Biochemist: The target is the gamma subunit of bacterial urease, and the site is a mostly helical stretch of its surface. The binder is a 94-residue minibinder.

Target sequence: MRLSPVEKEKLFLFMAGELAKQRMDRGLKLNYPEAVAILSCYVLEGAREGKSVSELMKDGKHVLSTEDVMEGVPEMLEEIQVEATFPDGVKLVTIHEPIQ

Starting binder: DEEDEGLPPEERLRNIRIRLRGAYGIVLGIVGLPPPEATSASELIRYARRARRATRRKRRRAASRFERLAYSFFVEVLSEIERDLRRIREELRQ

Here is the predicted structure of the unmutated complex.
Amino acid sequence: MRLSPVEKEKLFLFMAGELAKQRMDRGLKLNYPEAVAILSCYVLEGAREGKSVSELMKDGKHVLSTEDVMEGVPEMLEEIQVEATFPDGVKLVTIHEPIQ
Amino acid sequence: DEEDEGLPPEERLRNIRIRLRGAYGIVLGIVGLPPPEATSASELIRYARRARRATRRKRRRAASRFERLAYSFFVEVLSEIERDLRRIREELRQ
Repeated sequence: MRLSPVEKEKLFLFMAGELAKQRMDRGLKLNYPEAVAILSCYVLEGAREGKSVSELMKDGKHVLSTEDVMEGVPEMLEEIQVEATFPDGVKLVTIHEPIQ
Repeated sequence: DEEDEGLPPEERLRNIRIRLRGAYGIVLGIVGLPPPEATSASELIRYARRARRATRRKRRRAASRFERLAYSFFVEVLSEIERDLRRIREELRQ
């Protein structure tokens, strides 16, 4: 089955997030792209599960702490914006200062 | 993407640069490559080949079956990007 470019990008991101999660589970601190992957996947999965935009924006701030990432990463990631598919349509989820 | 098929080659090249810096850039960073600075199709082809080689190295050292599958998928996407870039370069030469 062929995947559209958008579908390939989402699968690419999902797999990147799983790689980052496995590294975090082994006790490694995440770099910037790994943190982005984890947070983006959290939003994408939550949207498919039916969580609201407000839930994802609020709870997304608790996915990663400063302890989970390499020094400097929280400051590099002032916000993350993820376009996600919800049961009722495509919506933009913005999480400000997602690493606390 | 179906939206890219009717676009001029310059625009299709720009779209690939955006994807390499965006969603694909996450995996590129994981395999240890900086974001591409390249602007020409030839330079991006070389970048995509570097990225594919780095991804294959990670695949050989994969710790799990999932990691091996993920890197294999990344290799396939990067190969498709290189093929698209070669077509774009050919069109720009005409």

How do the two meet?

Structural biologist: The binder's first and third helices lie against hydrophobic target residues, including F12, M15, A16 and L19, bordered by the charged K8, E9 and E34. All structures and outcomes here are computed rather than measured, with each edit judged from the interface of a predicted complex. Each variant is compared with the parent sequence, meaning the best design so far.

Biochemist: Binder E67, on helix 3, touches target L19 and forms a salt bridge with target R26. What does E67→W do?

Structural biologist: The modelled interface deteriorates, and the binder can no longer be placed reliably. A bulky neutral ring probably suits this spot beside an arginine less well than a carboxylate does.

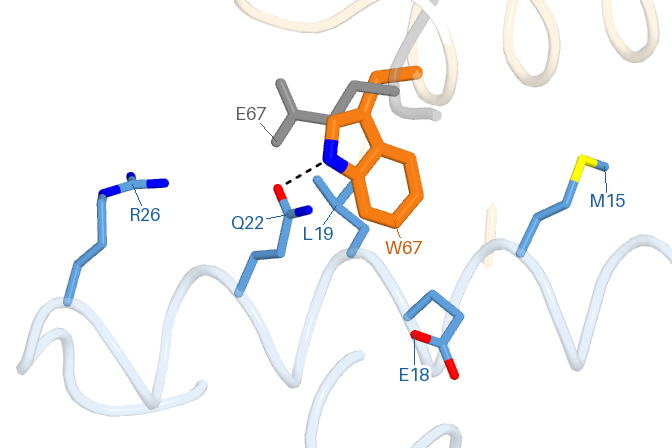
E67→W near target M15, E18, L19, Q22 and R26, with the old side chain gray, the new one orange and target residues blue. Here and below, any dashes link polar atoms that lie close in one sampled model; some don't hold up in repeat predictions, and the text doesn't count them.

Biochemist: On binder helix 1, I30 rests against target A16 and E34. How about I30→W?

Structural biologist: Predicted affinity is lower, with no dependable arrangement of the two chains. The space beside target A16 may be too small for an indole.

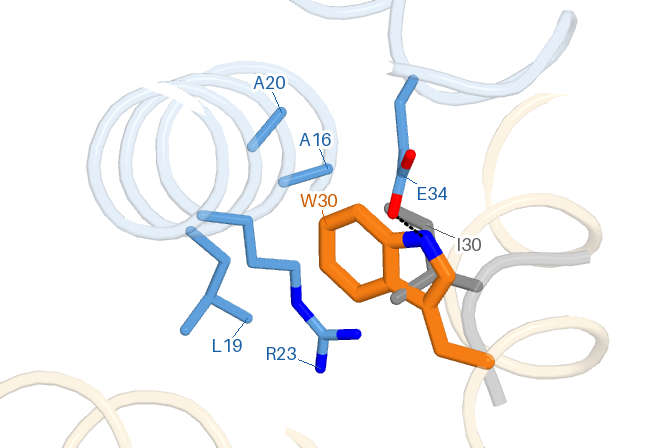
I30→W with target A16, L19, A20, R23 and E34.

Biochemist: A variant combines I18→R and V27→F on helix 1. Binder I18 has no consistent target contact, while V27 touches target F12 and A16. What happens?

Structural biologist: The modelled interface improves, and this becomes the parent sequence. Binder R18 makes no steady contact either, but F27 reaches target M15 and L19 as well as F12 and A16. Elsewhere, binder Y24 gains target K8, binder E67 switches its salt bridge from target R26 to R23, and binder F74 loses target M15 and L19. The ring's wider hydrophobic coverage is a plausible reason, though neither edit is tested alone.

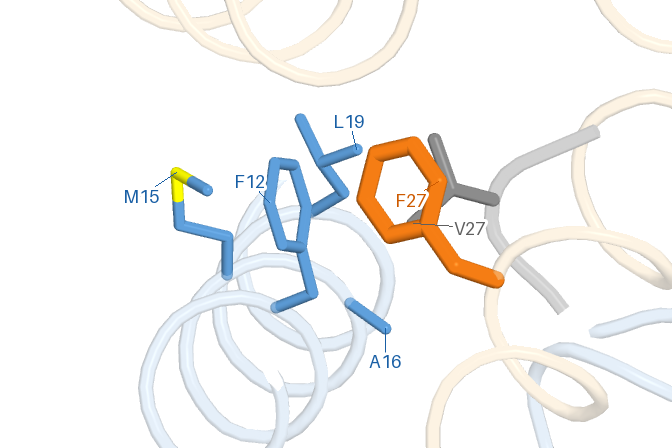
V27→F with target F12, M15, A16 and L19.

Biochemist: Binder F66, on helix 3, lies against target M15, E18 and L19. What about F66→K?

Structural biologist: That is predicted to diminish binding greatly, and the complex becomes uncertain. Lysine could in principle pair with target E18, but that apparently cannot replace a ring covering methionine and leucine.

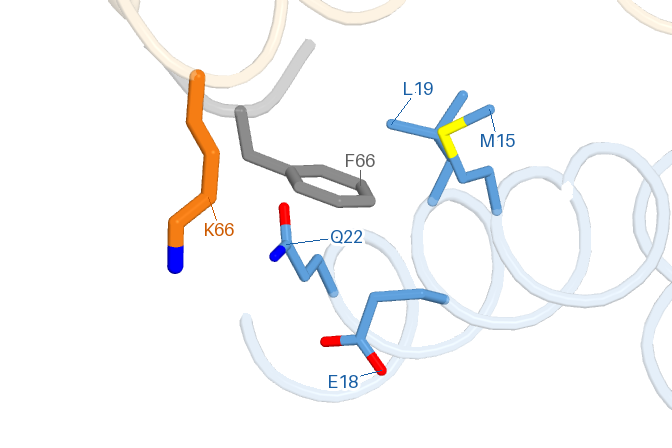
F66→K laid onto the parent's pose, with target M15, E18, L19 and Q22.

Biochemist: D1, in the binder's N-terminal loop, touches target P5. How does D1→M fare?

Structural biologist: Its predicted affinity is lower. The methionine only grazes target P5 and V6, and binder E67 loses its salt bridge to target R23. These contacts don't clearly explain the decline.

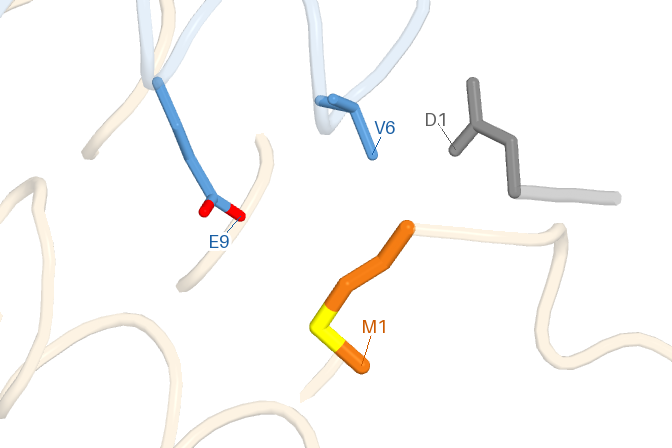
D1→M with target V6 and E9, the old binder laid onto the new pose.

Biochemist: Back at binder F66, over target M15, E18 and L19, what does F66→L give?

Structural biologist: The modelled interface deteriorates sharply, leaving no trustworthy contacts to read. Leucine is hydrophobic too, so the size or flat shape of phenylalanine seems to matter.

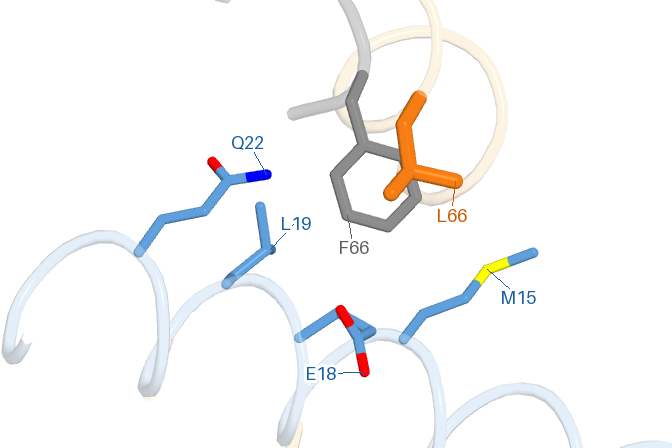
F66→L with target M15, E18, L19 and Q22.

Biochemist: And F66→D, replacing that same ring with an acid?

Structural biologist: Predicted affinity is far lower, and the binder's placement is unresolved. Aspartate gives up the ring's packing and would probably be repelled by target E18.

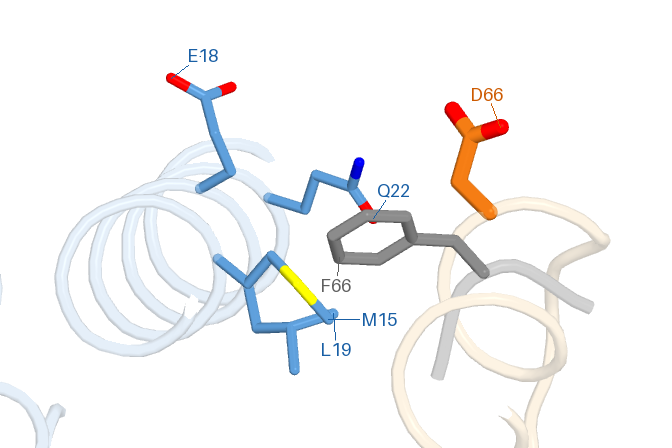
F66→D with target M15, E18, L19 and Q22.

Biochemist: Binder G29, on helix 1, just brushes target P33. What comes of G29→I?

Structural biologist: It is predicted to diminish binding severely, with no clear docking arrangement. Glycine may let the helix pass close to target P33, where a branched side chain would collide.

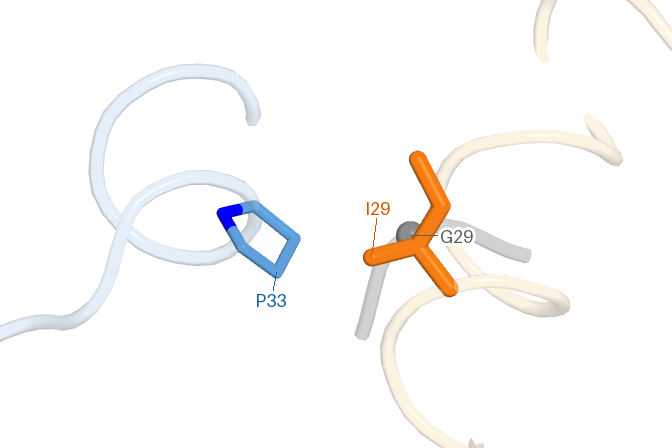
G29→I with target P33.

Biochemist: Binder F27 touches target F12, M15, A16 and L19. What if F27→Y adds a hydroxyl?

Structural biologist: The modelled interface deteriorates badly, and no reliable complex emerges. The hydroxyl would likely be crowded among nonpolar side chains, shedding water without gaining a hydrogen-bond partner.

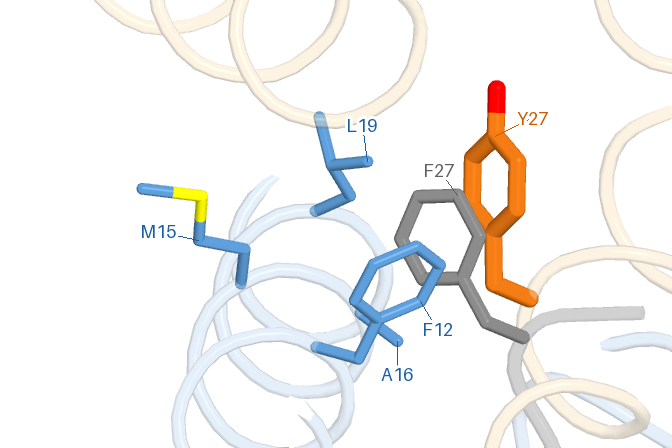
F27→Y with target F12, M15, A16 and L19.

Biochemist: Binder E80, on helix 3, forms a salt bridge with target K8. What does E80→H do?

Structural biologist: Predicted affinity is about the same, so the parent sequence stays. Histidine makes no steady target contact, and the bridge between binder E67 and target R23 also disappears. Neither charge pair appears essential.

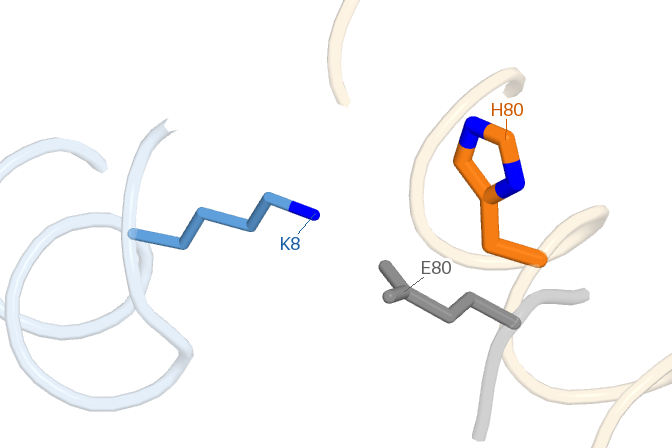
E80→H with target K8.

Biochemist: And if that partner of target K8 changes by E80→W?

Structural biologist: Then predicted affinity is much lower, and the binder has no well-defined position. Since histidine loses the salt bridge at no evident cost, tryptophan's bulk or hydrophobicity is the likelier problem.

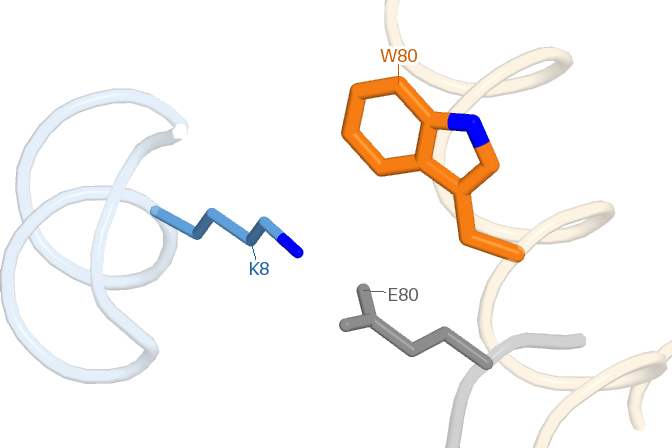
E80→W with target K8.

Biochemist: What about I30→D, where the binder's isoleucine meets target A16 and E34?

Structural biologist: The modelled interface deteriorates greatly, and the new contacts can't be assigned. Presumably the edit both removes nonpolar packing and brings a negative charge close to target E34.

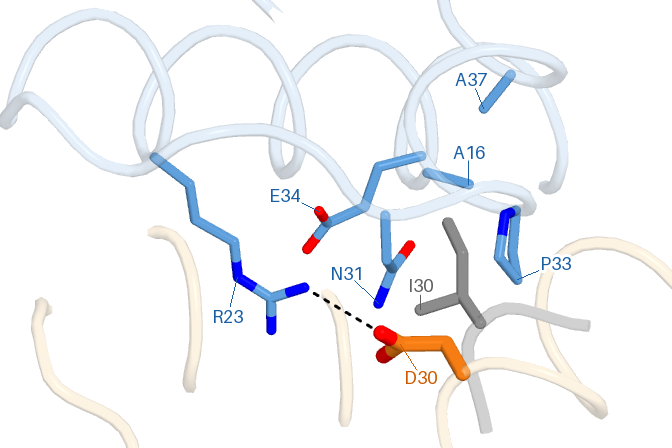
I30→D with target A16, R23, N31, P33, E34 and A37.

Biochemist: On helix 1, binder I26 sits against target L13, V36 and A37, and binder G29 skims target P33. How do I26→L and G29→F do together?

Structural biologist: The pair is predicted to diminish binding sharply and yields no convincing placement. Crowding at binder position 29 would agree with G29→I, but the leucine's share can't be separated out.

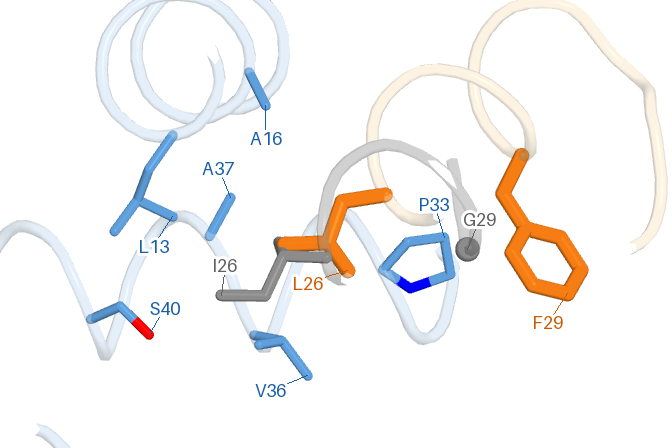
I26→L and G29→F with target L13, A16, P33, V36, A37 and S40.

Biochemist: Binder V77, on helix 3, touches target F12. What follows from V77→L?

Structural biologist: Predicted affinity is much higher, and the edit joins the parent sequence. Leucine still contacts target F12, and may fit the ring better with its longer reach; it also favors helices more than valine does. Meanwhile binder D1 gains a salt bridge to target K8, binder E67 loses its bridge to target R23, and binder F73 loses target L11.

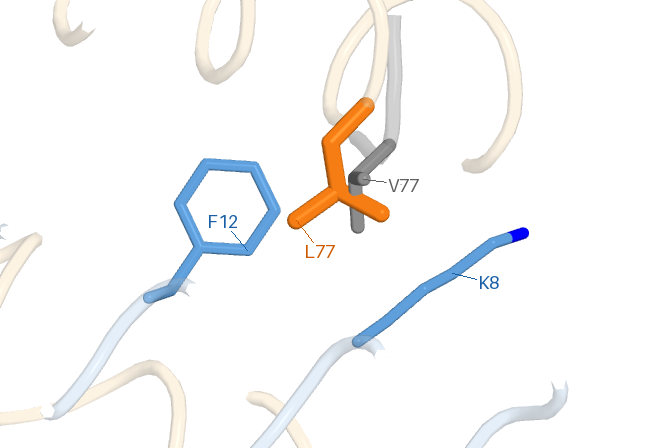
V77→L with target K8 and F12.

Biochemist: Binder A23, on helix 1, rests on target E9. What is the effect of A23→G?

Structural biologist: It is predicted to boost binding, so it is carried forward. Glycine hardly reaches target E9, and two salt bridges vanish, from binder D1 to target K8 and from binder R19 to target E9. Those losses don't explain a gain. Removing the methyl might let the helix settle more comfortably, but that is conjecture.

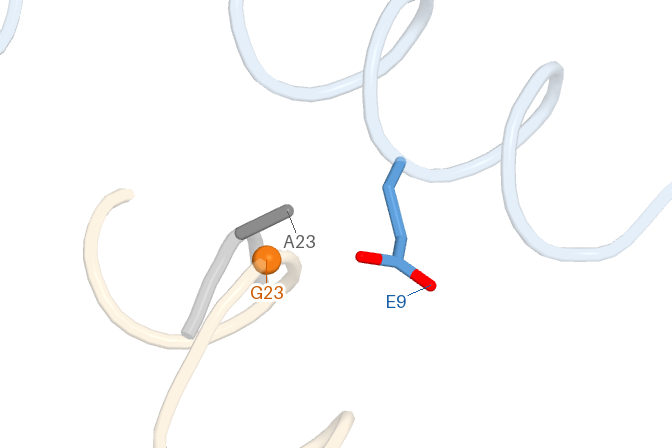
A23→G with target E9.

Biochemist: Binder I30 now touches target A16, P33 and E34. How does I30→M compare?

Structural biologist: The modelled interface deteriorates. Methionine keeps target A16 and E34 and reaches target L19, but loses P33. Taken with tryptophan and aspartate, this suggests a preference for isoleucine's compact, branched, nonpolar shape.

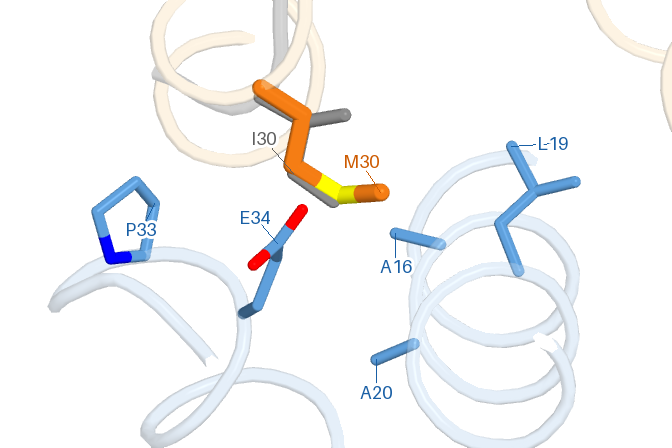
I30→M with target A16, L19, A20, P33 and E34.

Biochemist: Binder F27 covers target F12, M15, A16 and L19, and binder F66 covers target M15, E18 and L19. What happens with F27→Y and F66→D combined?

Structural biologist: Predicted affinity is far lower, without a credible bound arrangement. Each edit is damaging alone in an earlier parent sequence, and together they probably put two polar groups against the same hydrophobic surface.

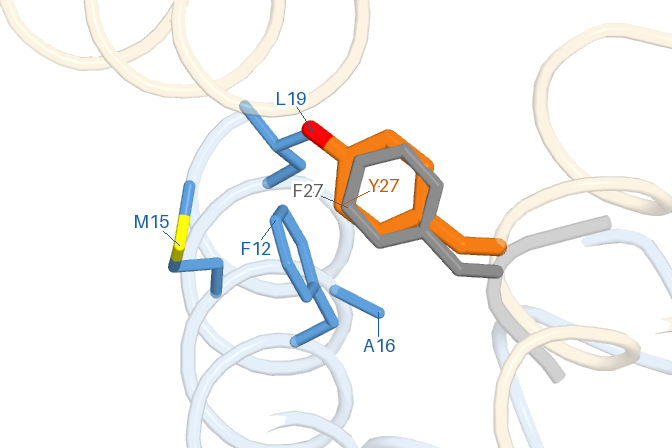
F27→Y with target F12, M15, A16 and L19.

Biochemist: Binder R19, on helix 1, touches target P5 and E9, while binder I30 meets target A16, P33 and E34. What about R19→Y with I30→M?

Structural biologist: That variant is predicted to diminish binding greatly. Tyrosine keeps only target P5, while methionine contacts target A16, L19, P33 and E34. Because I30→M alone costs less, R19→Y probably adds to the damage, perhaps by removing a positive charge near target E9.

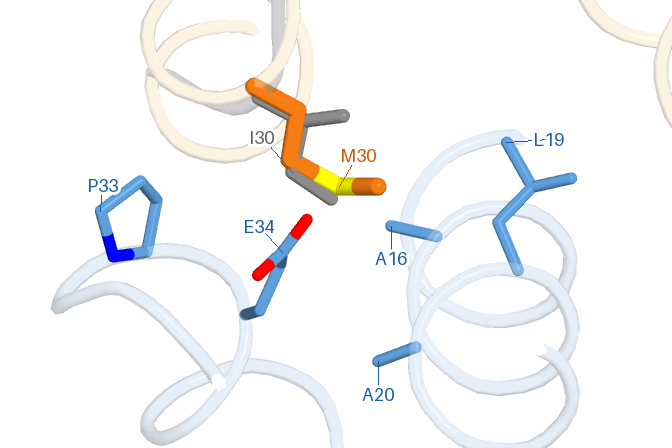
I30→M with target A16, L19, A20, P33 and E34.

Biochemist: Which design comes out best overall?

Structural biologist: The one carrying I18→R, A23→G, V27→F and V77→L. Its interface is confidently modelled, and its predicted affinity is far higher than that of the starting binder.

Final binder: DEEDEGLPPEERLRNIRRRLRGGYGIFLGIVGLPPPEATSASELIRYARRARRATRRKRRRAASRFERLAYSFFVELLSEIERDLRRIREELRQ

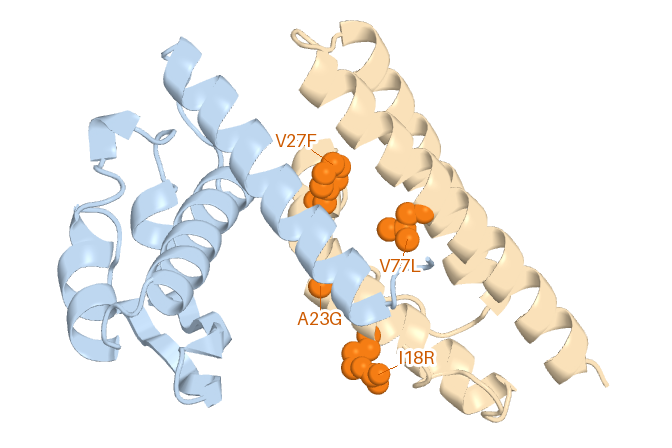
The final complex, with the target pale blue, the binder pale orange and side chains that differ from the start as orange spheres.

Biochemist: So what does this target want from a binder?

Structural biologist: The predictions favor closely fitted nonpolar cover over target F12, M15, A16 and L19. On the binder, that means phenylalanine at 27 and 66, leucine at 77 and isoleucine at 30. Binder Y24, F73 and F74 also surround target F12, and binder I26 meets target V36 and A37, though none of these is tested alone.

Around that core, the predictions favor glycine at binder positions 23 and 29, glutamate over tryptophan at 67, and probably arginine at 19, while position 80 accepts glutamate or histidine. They argue against a hydroxyl on the ring at 27, leucine or a charge at 66, aspartate or methionine at 30, a bulky side chain at 29, and tryptophan at 30 or 80. Overall, hydrophobic fit appears to count for more than keeping any one salt bridge.